Designing a minibinder against catechol 2,3-dioxygenase

A tryptophan marks this site on catechol 2,3-dioxygenase from Pseudomonadota. It sits among phenylalanines on the target's strands, with charged side chains nearby. All structures and binding outcomes here were predicted by computer, and none was measured at the bench.

Target sequence: MFSHVFVSVTDFERALTFYSAVMDSLGIELRFCEREKPWAGWHSAGRARPFFVICKPYDGQPHEAGNGQMIAFAAADRAKVHTAHQAALEHGGSCEGPPGLREQYHPHYYGAYFRDPDGNKLCVACHEPAGS

Starting binder, 92 residues: HDYLAGIVAKFEAEAQRRGPASLTEDQVANLLVDAAMAERREAYEFLRAVERNGGDMNSRPARRAQAFLDMPPQPMMDFIFSQMDEFLRRRQ

A model of the two together, with the target as the first chain:
Amino acid sequence: MFSHVFVSVTDFERALTFYSAVMDSLGIELRFCEREKPWAGWHSAGRARPFFVICKPYDGQPHEAGNGQMIAFAAADRAKVHTAHQAALEHGGSCEGPPGLREQYHPHYYGAYFRDPDGNKLCVACHEPAGS
Amino acid sequence: HDYLAGIVAKFEAEAQRRGPASLTEDQVANLLVDAAMAERREAYEFLRAVERNGGDMNSRPARRAQAFLDMPPQPMMDFIFSQMDEFLRRRQ
């Protein structure tokens, strides 16, 4: 599957605050942070991969959110979908779709959509039946 | 130069202390990340010491340290995972 994923950001401290809040709500651990570079990386406890990394754009050009790109995080339960979405909105993100069923996808799909402060589109989704 | 080899040396020393056969893949990745950060810290402190002492910031050692510190995040992450994969392959 994925080895690592890079997301470019403009204001590193703002992005670090946003992603730390979202990752904490999902139980995803911060593994390194080097503010002077700058970059930071997370991964799930007990897994070597993938790393989710924030940094400046590789080519040194201004950040541009990818048109039609979205990164979806898996959540263990529906409550985590709600807390991740709330954390995103409280830390400079914007709503792209509130937590809820998307039965057109499948009967148990429970997802929320948001953008980080730089416009990168994200999703948190739980695929388990209610009460899991 | 020696900075990438320095990362490997730090990782291998720690892996030996812990018992290399017993490390999980998660632990290997984390030890490599730790080694990379430690090596970067050493390079940074070396450059600061040169500057504080009025040393030659254009000397070959200073230029090598700066080039290592300027390495973009993407190749650094590729290097870390390549080393993890090689270690796990050799251990099989």
């Amino acid at each position: 599957m994925f080895s690592h994923v890079f997301v470019s950001v403009t204001d590193f401290e703002r992005a670090l605050t946003f992603y730390s809040a979202v990752m904490d709500s999902l139980g995803i651990e911060l593994r390194f942070c080097e503010r002077e570079k700058p970059w930071a990386g997370w991964h799930s406890a007990g897994r070597a991969r993938p790393f989710f990394v924030i940094c400046k754009p590789y080519d040194g050009q201004p950040h541009e959110a990818g048109n039609g790109q979205m990164i979806a995080f898996a959540a263990a339960d529906r409550a985590k979908v709600h807390t991740a979405h709330q954390a995103a909105l409280e830390h400079g993100g914007s709503c792209e779709g509130p937590p809820g069923l998307r039965e057109q996808y499948h009967p148990h799909y429970y997802g929320a959509y948001f953008r980080d402060p730089d416009g990168n589109k994200l999703c948190v989704a739980c695929h388990e039946p209610a009460g899991s | 130069h020696d900075y990438l080899a320095g990362i490997v040396a730090k990782f291998e020393a720690e892996a030996q202390r812990r018992g290399p056969a017993s490390l999980t893949e998660d632990q290997v990745a984390n030890l490599l990340v730790d080694a990379a950060m430690a090596e970067r810290r050493e390079a940074y402190e070396f450059l600061r010491a040169v500057e504080r002492n009025g040393g030659d910031m254009n000397s070959r050692p200073a230029r090598r340290a700066q080039a290592f510190l300027d390495m973009p995040p993407q190749p650094m992450m590729d290097f870390i995972f390549s080393q993890m994969d090689e270690f796990l392959r050799r251990r099989q």

In the starting model, binder helices 2 and 4 lay across the site, with Val33, Met37, Met76 and Met77 covering the target's Phe32, Trp39 and Phe51. Each round made swaps in the best binder so far, called the baseline, and only swaps that improved on it were carried forward.

Round 1. The swaps p.Asp26Leu and p.Met77Phe came together. Asp26, in helix 2, had hydrogen-bonded to the target's His43 and Gly46 backbone, while Met77, in helix 4, rested on the aromatic patch. The pair ranked about level with the baseline. Leu26 lost those hydrogen bonds, and Phe77 additionally reached target Val53, suggesting that the patch had room for a ring.

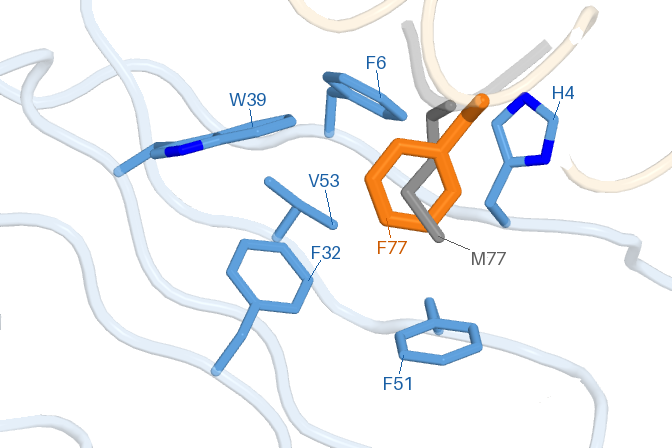
Swap p.Met77Phe (old side chain gray, new orange) with target residues in blue, including Phe32, Trp39 and Val53. Each close-up shows one of several predicted models, with close polar atoms joined by dashes; a bond that most other predictions lack is treated as absent in the text.

Round 2. In helix 4, p.Phe81His replaced a ring lying against the target's His4, Arg49 and Phe51. It came out behind in the prediction. No reliable binding arrangement emerged, possibly because histidine was too polar beside Phe51.

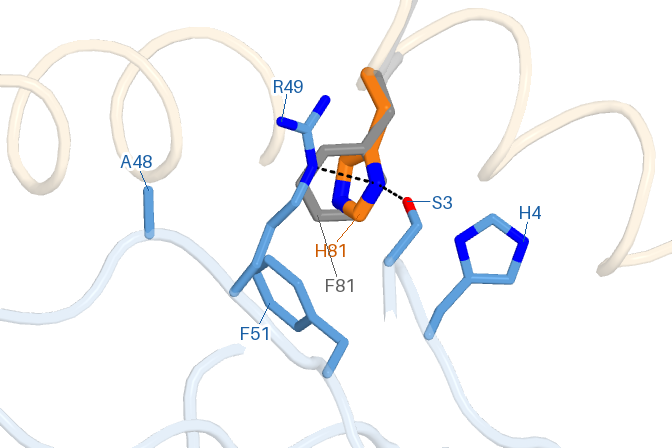
Swap p.Phe81His near target His4, Arg49 and Phe51.

Round 3. Next, p.Pro73Asp and p.Gln74Met altered the start of helix 4, where Pro73 touched target Lys37, Trp39 and Cys55, and Gln74 touched target Phe6 and Tyr58. The design ranked lower and could not be placed with confidence. A carboxylate against tryptophan may be costly, but neither swap was tested alone.

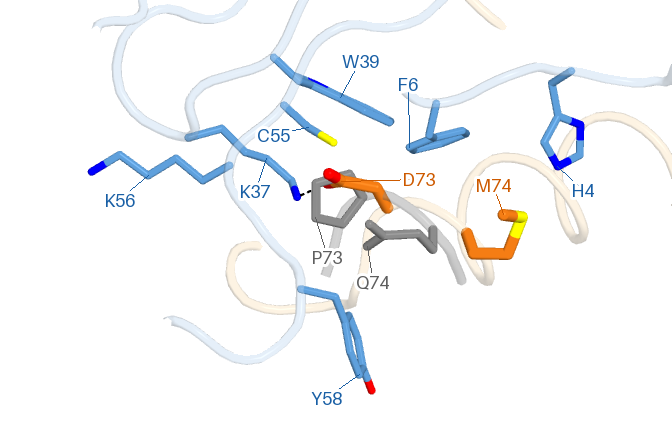
Swaps p.Pro73Asp and p.Gln74Met near target Phe6, Trp39 and Tyr58.

Round 4. Alone, p.Asp26Leu replaced the aspartate bonded to target His43 and Gly46. The ranking hardly moved. Leucine still lay against the target's Gly46 and Arg47, so the lost hydrogen bonds seemed dispensable.

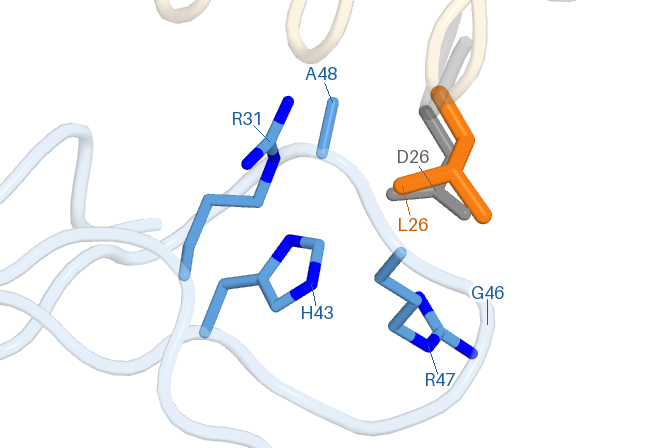
Swap p.Asp26Leu beside target His43, Gly46 and Arg47.

Round 5. With p.Gln74Tyr, a ring replaced the glutamine touching target Phe6 and Tyr58. The prediction was essentially unchanged. Tyrosine kept only the Phe6 contact, and its extra bulk apparently added nothing.

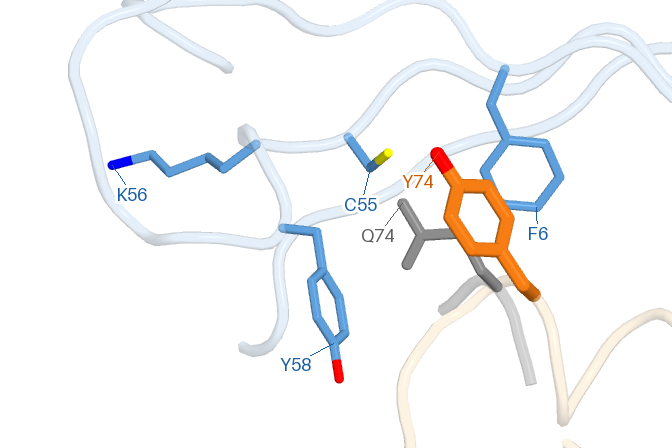
Swap p.Gln74Tyr with target Phe6 and Tyr58.

Round 6. The swap p.Tyr44Arg changed a helix 2 residue that had no lasting contact with the target. It came out ahead in the prediction and became the baseline. Arg44 formed salt bridges with target Glu34 and Glu36, so the likely gain was a long, positive side chain reaching an acidic edge.

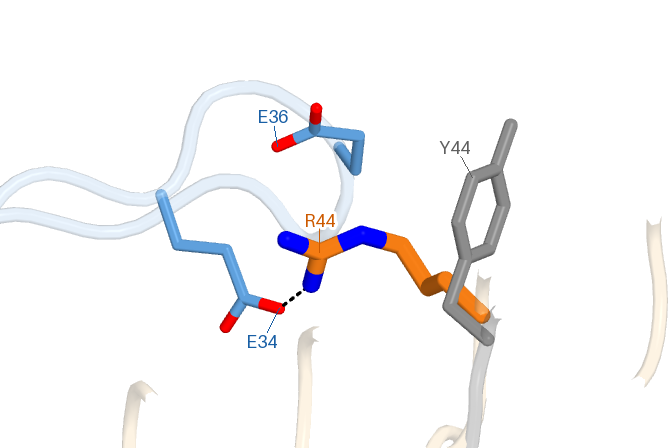
Swap p.Tyr44Arg with target Glu34 and Glu36.

Round 7. Here p.Arg44Asn replaced that bridging arginine, and p.Met71Trp changed a loop residue whose backbone bonded to target Lys37. The pair ranked lower. Trp71 kept the backbone bond while Asn44 lost hold of both glutamates, making position 44 the likelier cause.

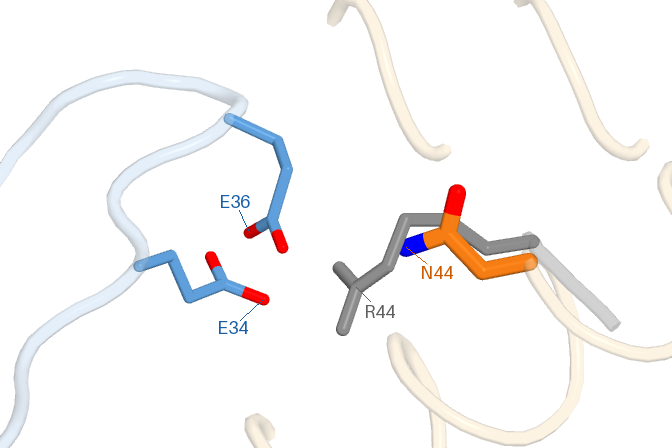
Swap p.Arg44Asn with target Glu34 and Glu36.

Round 8. The swaps p.Arg44Leu and p.Phe81Ala replaced the same arginine and the ring against target His4, Arg49 and Phe51. Together they were expected to hurt binding. Leu44 made no persistent contact, and Ala81 offered only a backbone hydrogen bond to Arg49. Lost charge pairing and lost packing could both have mattered.

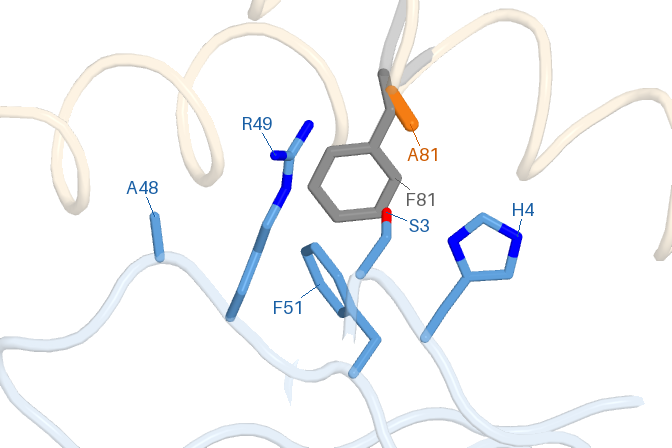
Swap p.Phe81Ala near target His4, Arg49 and Phe51.

Round 9. This time p.Phe81His, at the ring beside target Phe51, came with p.Arg40Asn, at a helix 2 arginine salt-bridged to target Glu34. The design ranked far lower, with no dependable model of the complex. Histidine had already fallen behind alone, and removing the bridge may have compounded that.

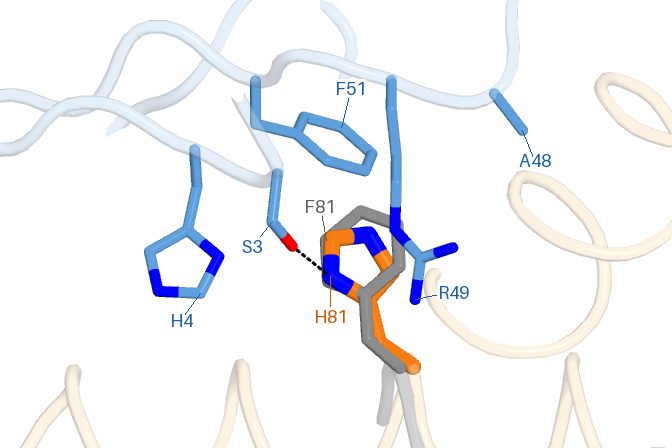
Swap p.Phe81His beside target His4, Ala48, Arg49 and Phe51.

Round 10. With p.Phe81Asp, an acid replaced the ring touching target His4, Arg49 and Phe51. It came out behind in the prediction. Asp81 formed a salt bridge with Arg49 and a hydrogen bond to target Ser3 but left Phe51, suggesting that polar contacts could not replace hydrophobic packing there.

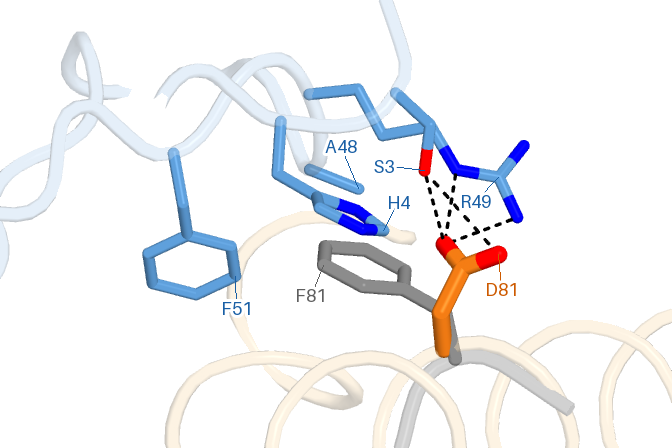
Swap p.Phe81Asp near target Ser3, Arg49 and Phe51.

Round 11. Further along helix 4, p.Asp85Tyr replaced the aspartate paired with target Arg49. It ranked far lower, and the binder's placement became uncertain. That salt bridge probably anchored this end of the helix, although tyrosine's bulk may also have interfered.

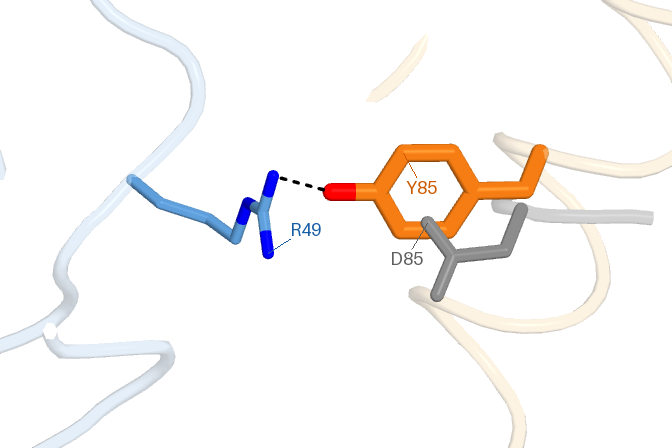
Swap p.Asp85Tyr with target Arg49.

Round 12. The swap p.Ala29Gly trimmed a helix 2 contact with target Ala48, while p.Asp85Met replaced the partner of target Arg49. The combination was expected to hurt badly and gave no trustworthy arrangement. Losing the acid fitted round 11, though glycine could also have loosened helix 2.

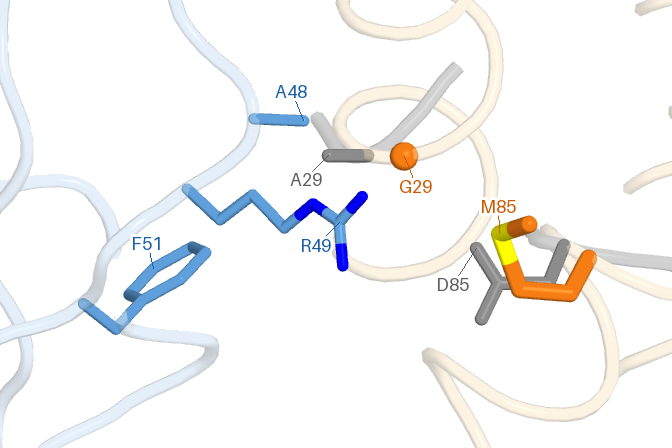
Swaps p.Ala29Gly and p.Asp85Met near target Ala48, Arg49 and Phe51.

Round 13. Then p.Pro73His changed the proline against target Phe6, Lys37, Trp39 and Cys55, and p.Asp85Leu changed the acid facing target Arg49. The design came out far behind in the prediction, again without a reliable placement. The missing acid was a plausible cause, leaving histidine's share unknown.

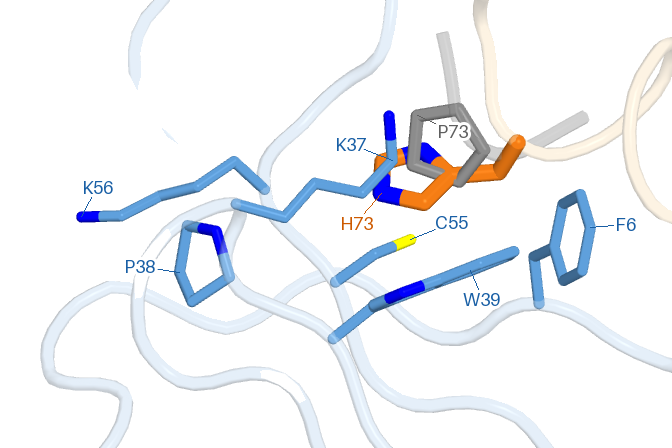
Swap p.Pro73His near target Phe6, Lys37, Trp39 and Cys55.

Round 14. Early in helix 4, p.Pro75Glu replaced a proline with no consistent target contact. It ranked higher and joined Arg44 in the baseline. Glu75 hydrogen-bonded to target Tyr58, which may explain the gain, though glutamate also generally suits the first turn of a helix.

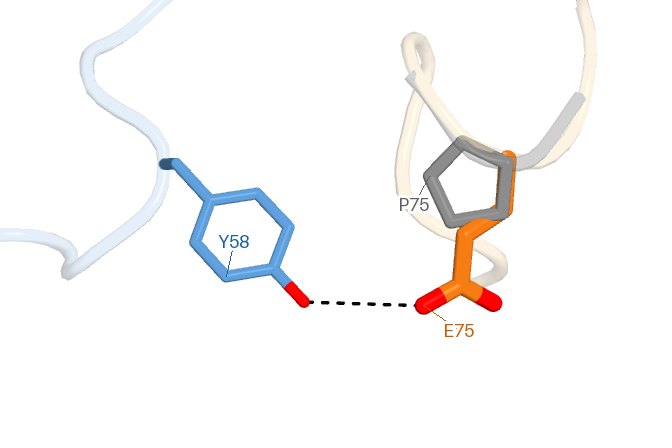
Swap p.Pro75Glu with target Tyr58.

Round 15. The swaps p.Arg40Lys and p.Pro72Tyr changed the arginine bridging target Glu34, close to target Lys37, and a loop proline against target Tyr58. The pair ranked lower. Lys40 kept the bridge without crowding Lys37, and Tyr72 still touched Tyr58, so the contacts did not explain the drop.

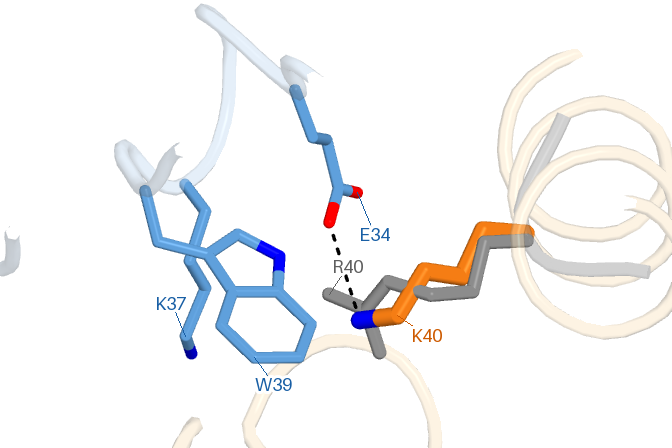
Swap p.Arg40Lys near target Glu34, Lys37 and Trp39.

Round 16. With p.Phe81Ile, a branched side chain replaced the ring against target His4, Arg49 and Phe51. It roughly tied with the baseline and was not kept. Ile81 touched only Phe51, suggesting that hydrophobic contact there mattered more than aromaticity.

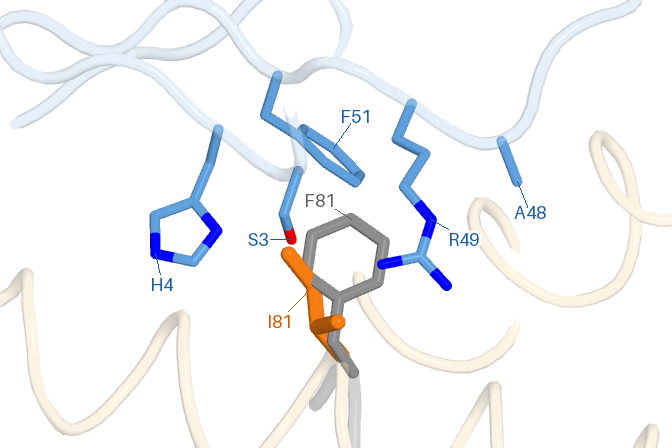
Swap p.Phe81Ile near target His4, Arg49 and Phe51.

Round 17. Alone, p.Arg40His replaced an arginine paired with target Glu34. It was expected to hurt. His40 still touched Glu34 and hydrogen-bonded to target Lys37, but made no salt bridge. Lost charge may have mattered, although the lysine design in round 15 had kept it and also fallen behind.

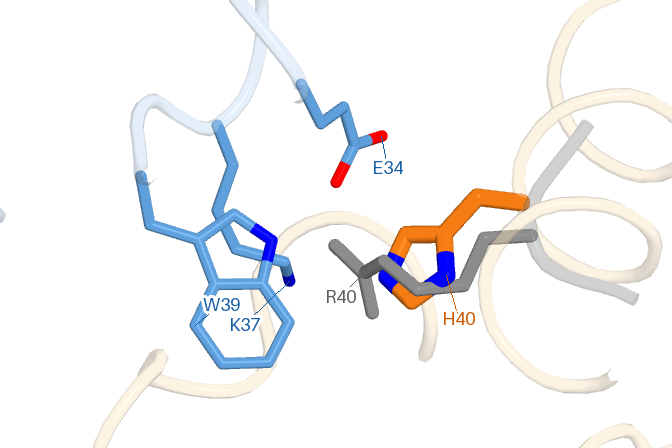
Swap p.Arg40His near target Glu34, Lys37 and Trp39.

Round 18. The swaps p.Arg44Met and p.Phe81Tyr changed the partner of target Glu34 and Glu36 and the ring on target Phe51. The design ranked far lower. Met44 merely touched Glu36, while Tyr81 left Phe51 and hydrogen-bonded to the target backbone at Ser3 and Ala48. The missing salt bridges and the shifted ring may both have contributed.

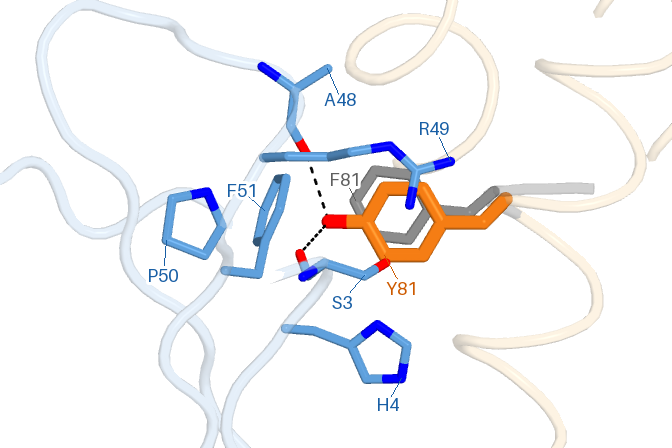
Swap p.Phe81Tyr near target Ser3, Ala48 and Phe51.

Round 19. In helix 2, p.Asp26Glu came with p.Asn30Asp. Asp26 had contacted target Gly46 and Arg47, and Asn30 had hydrogen-bonded to target Arg31 and His43. The pair came out ahead in the prediction and was kept. Both new acids formed salt bridges with Arg31, and Glu26 also reached target His43 and Ala45. Binder Asp34 lost its own bridge to Arg31, and Glu75 its bond to target Tyr58. Better charge pairing around Arg31 was the likely reason, but neither swap could be credited alone.

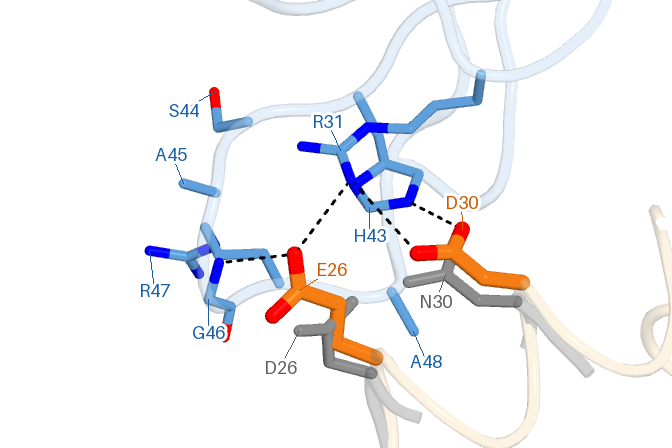
Swaps p.Asp26Glu and p.Asn30Asp near target Arg31, His43 and Gly46.

The best design carried p.Asp26Glu, p.Asn30Asp, p.Tyr44Arg and p.Pro75Glu. It ranked far higher than the start, with a confidently predicted interface.

Final sequence: HDYLAGIVAKFEAEAQRRGPASLTEEQVADLLVDAAMAERREAREFLRAVERNGGDMNSRPARRAQAFLDMPPQEMMDFIFSQMDEFLRRRQ

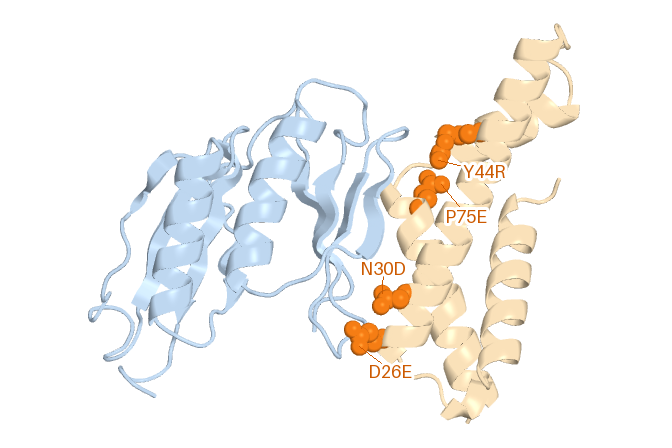
The final complex, with the target pale blue, the binder pale orange and side chains that differ from the start as orange spheres.

The predictions favored a hydrophobic center surrounded by matched charges. Binder Val33, Met37, Pro73, Met76 and Met77 covered the aromatic patch around target Trp39, though most of these were never varied. Binder position 81 did best with a sizeable nonpolar side chain, phenylalanine or isoleucine, against target Phe51.

Around that center, the models preferred binder Asp85 facing target Arg49, arginines at binder positions 40 and 44 facing the acidic edge at target Glu34 and Glu36, and binder Glu26 with Asp30 facing target Arg31. Glutamate was also favored at binder position 75, although its hydrogen bond did not persist.

The main thing to avoid was removing the acid at binder position 85, since every design that did so fell far behind. Designs that replaced either arginine, or put a polar or very small residue at 81, also ranked lower, even when they gained new hydrogen bonds.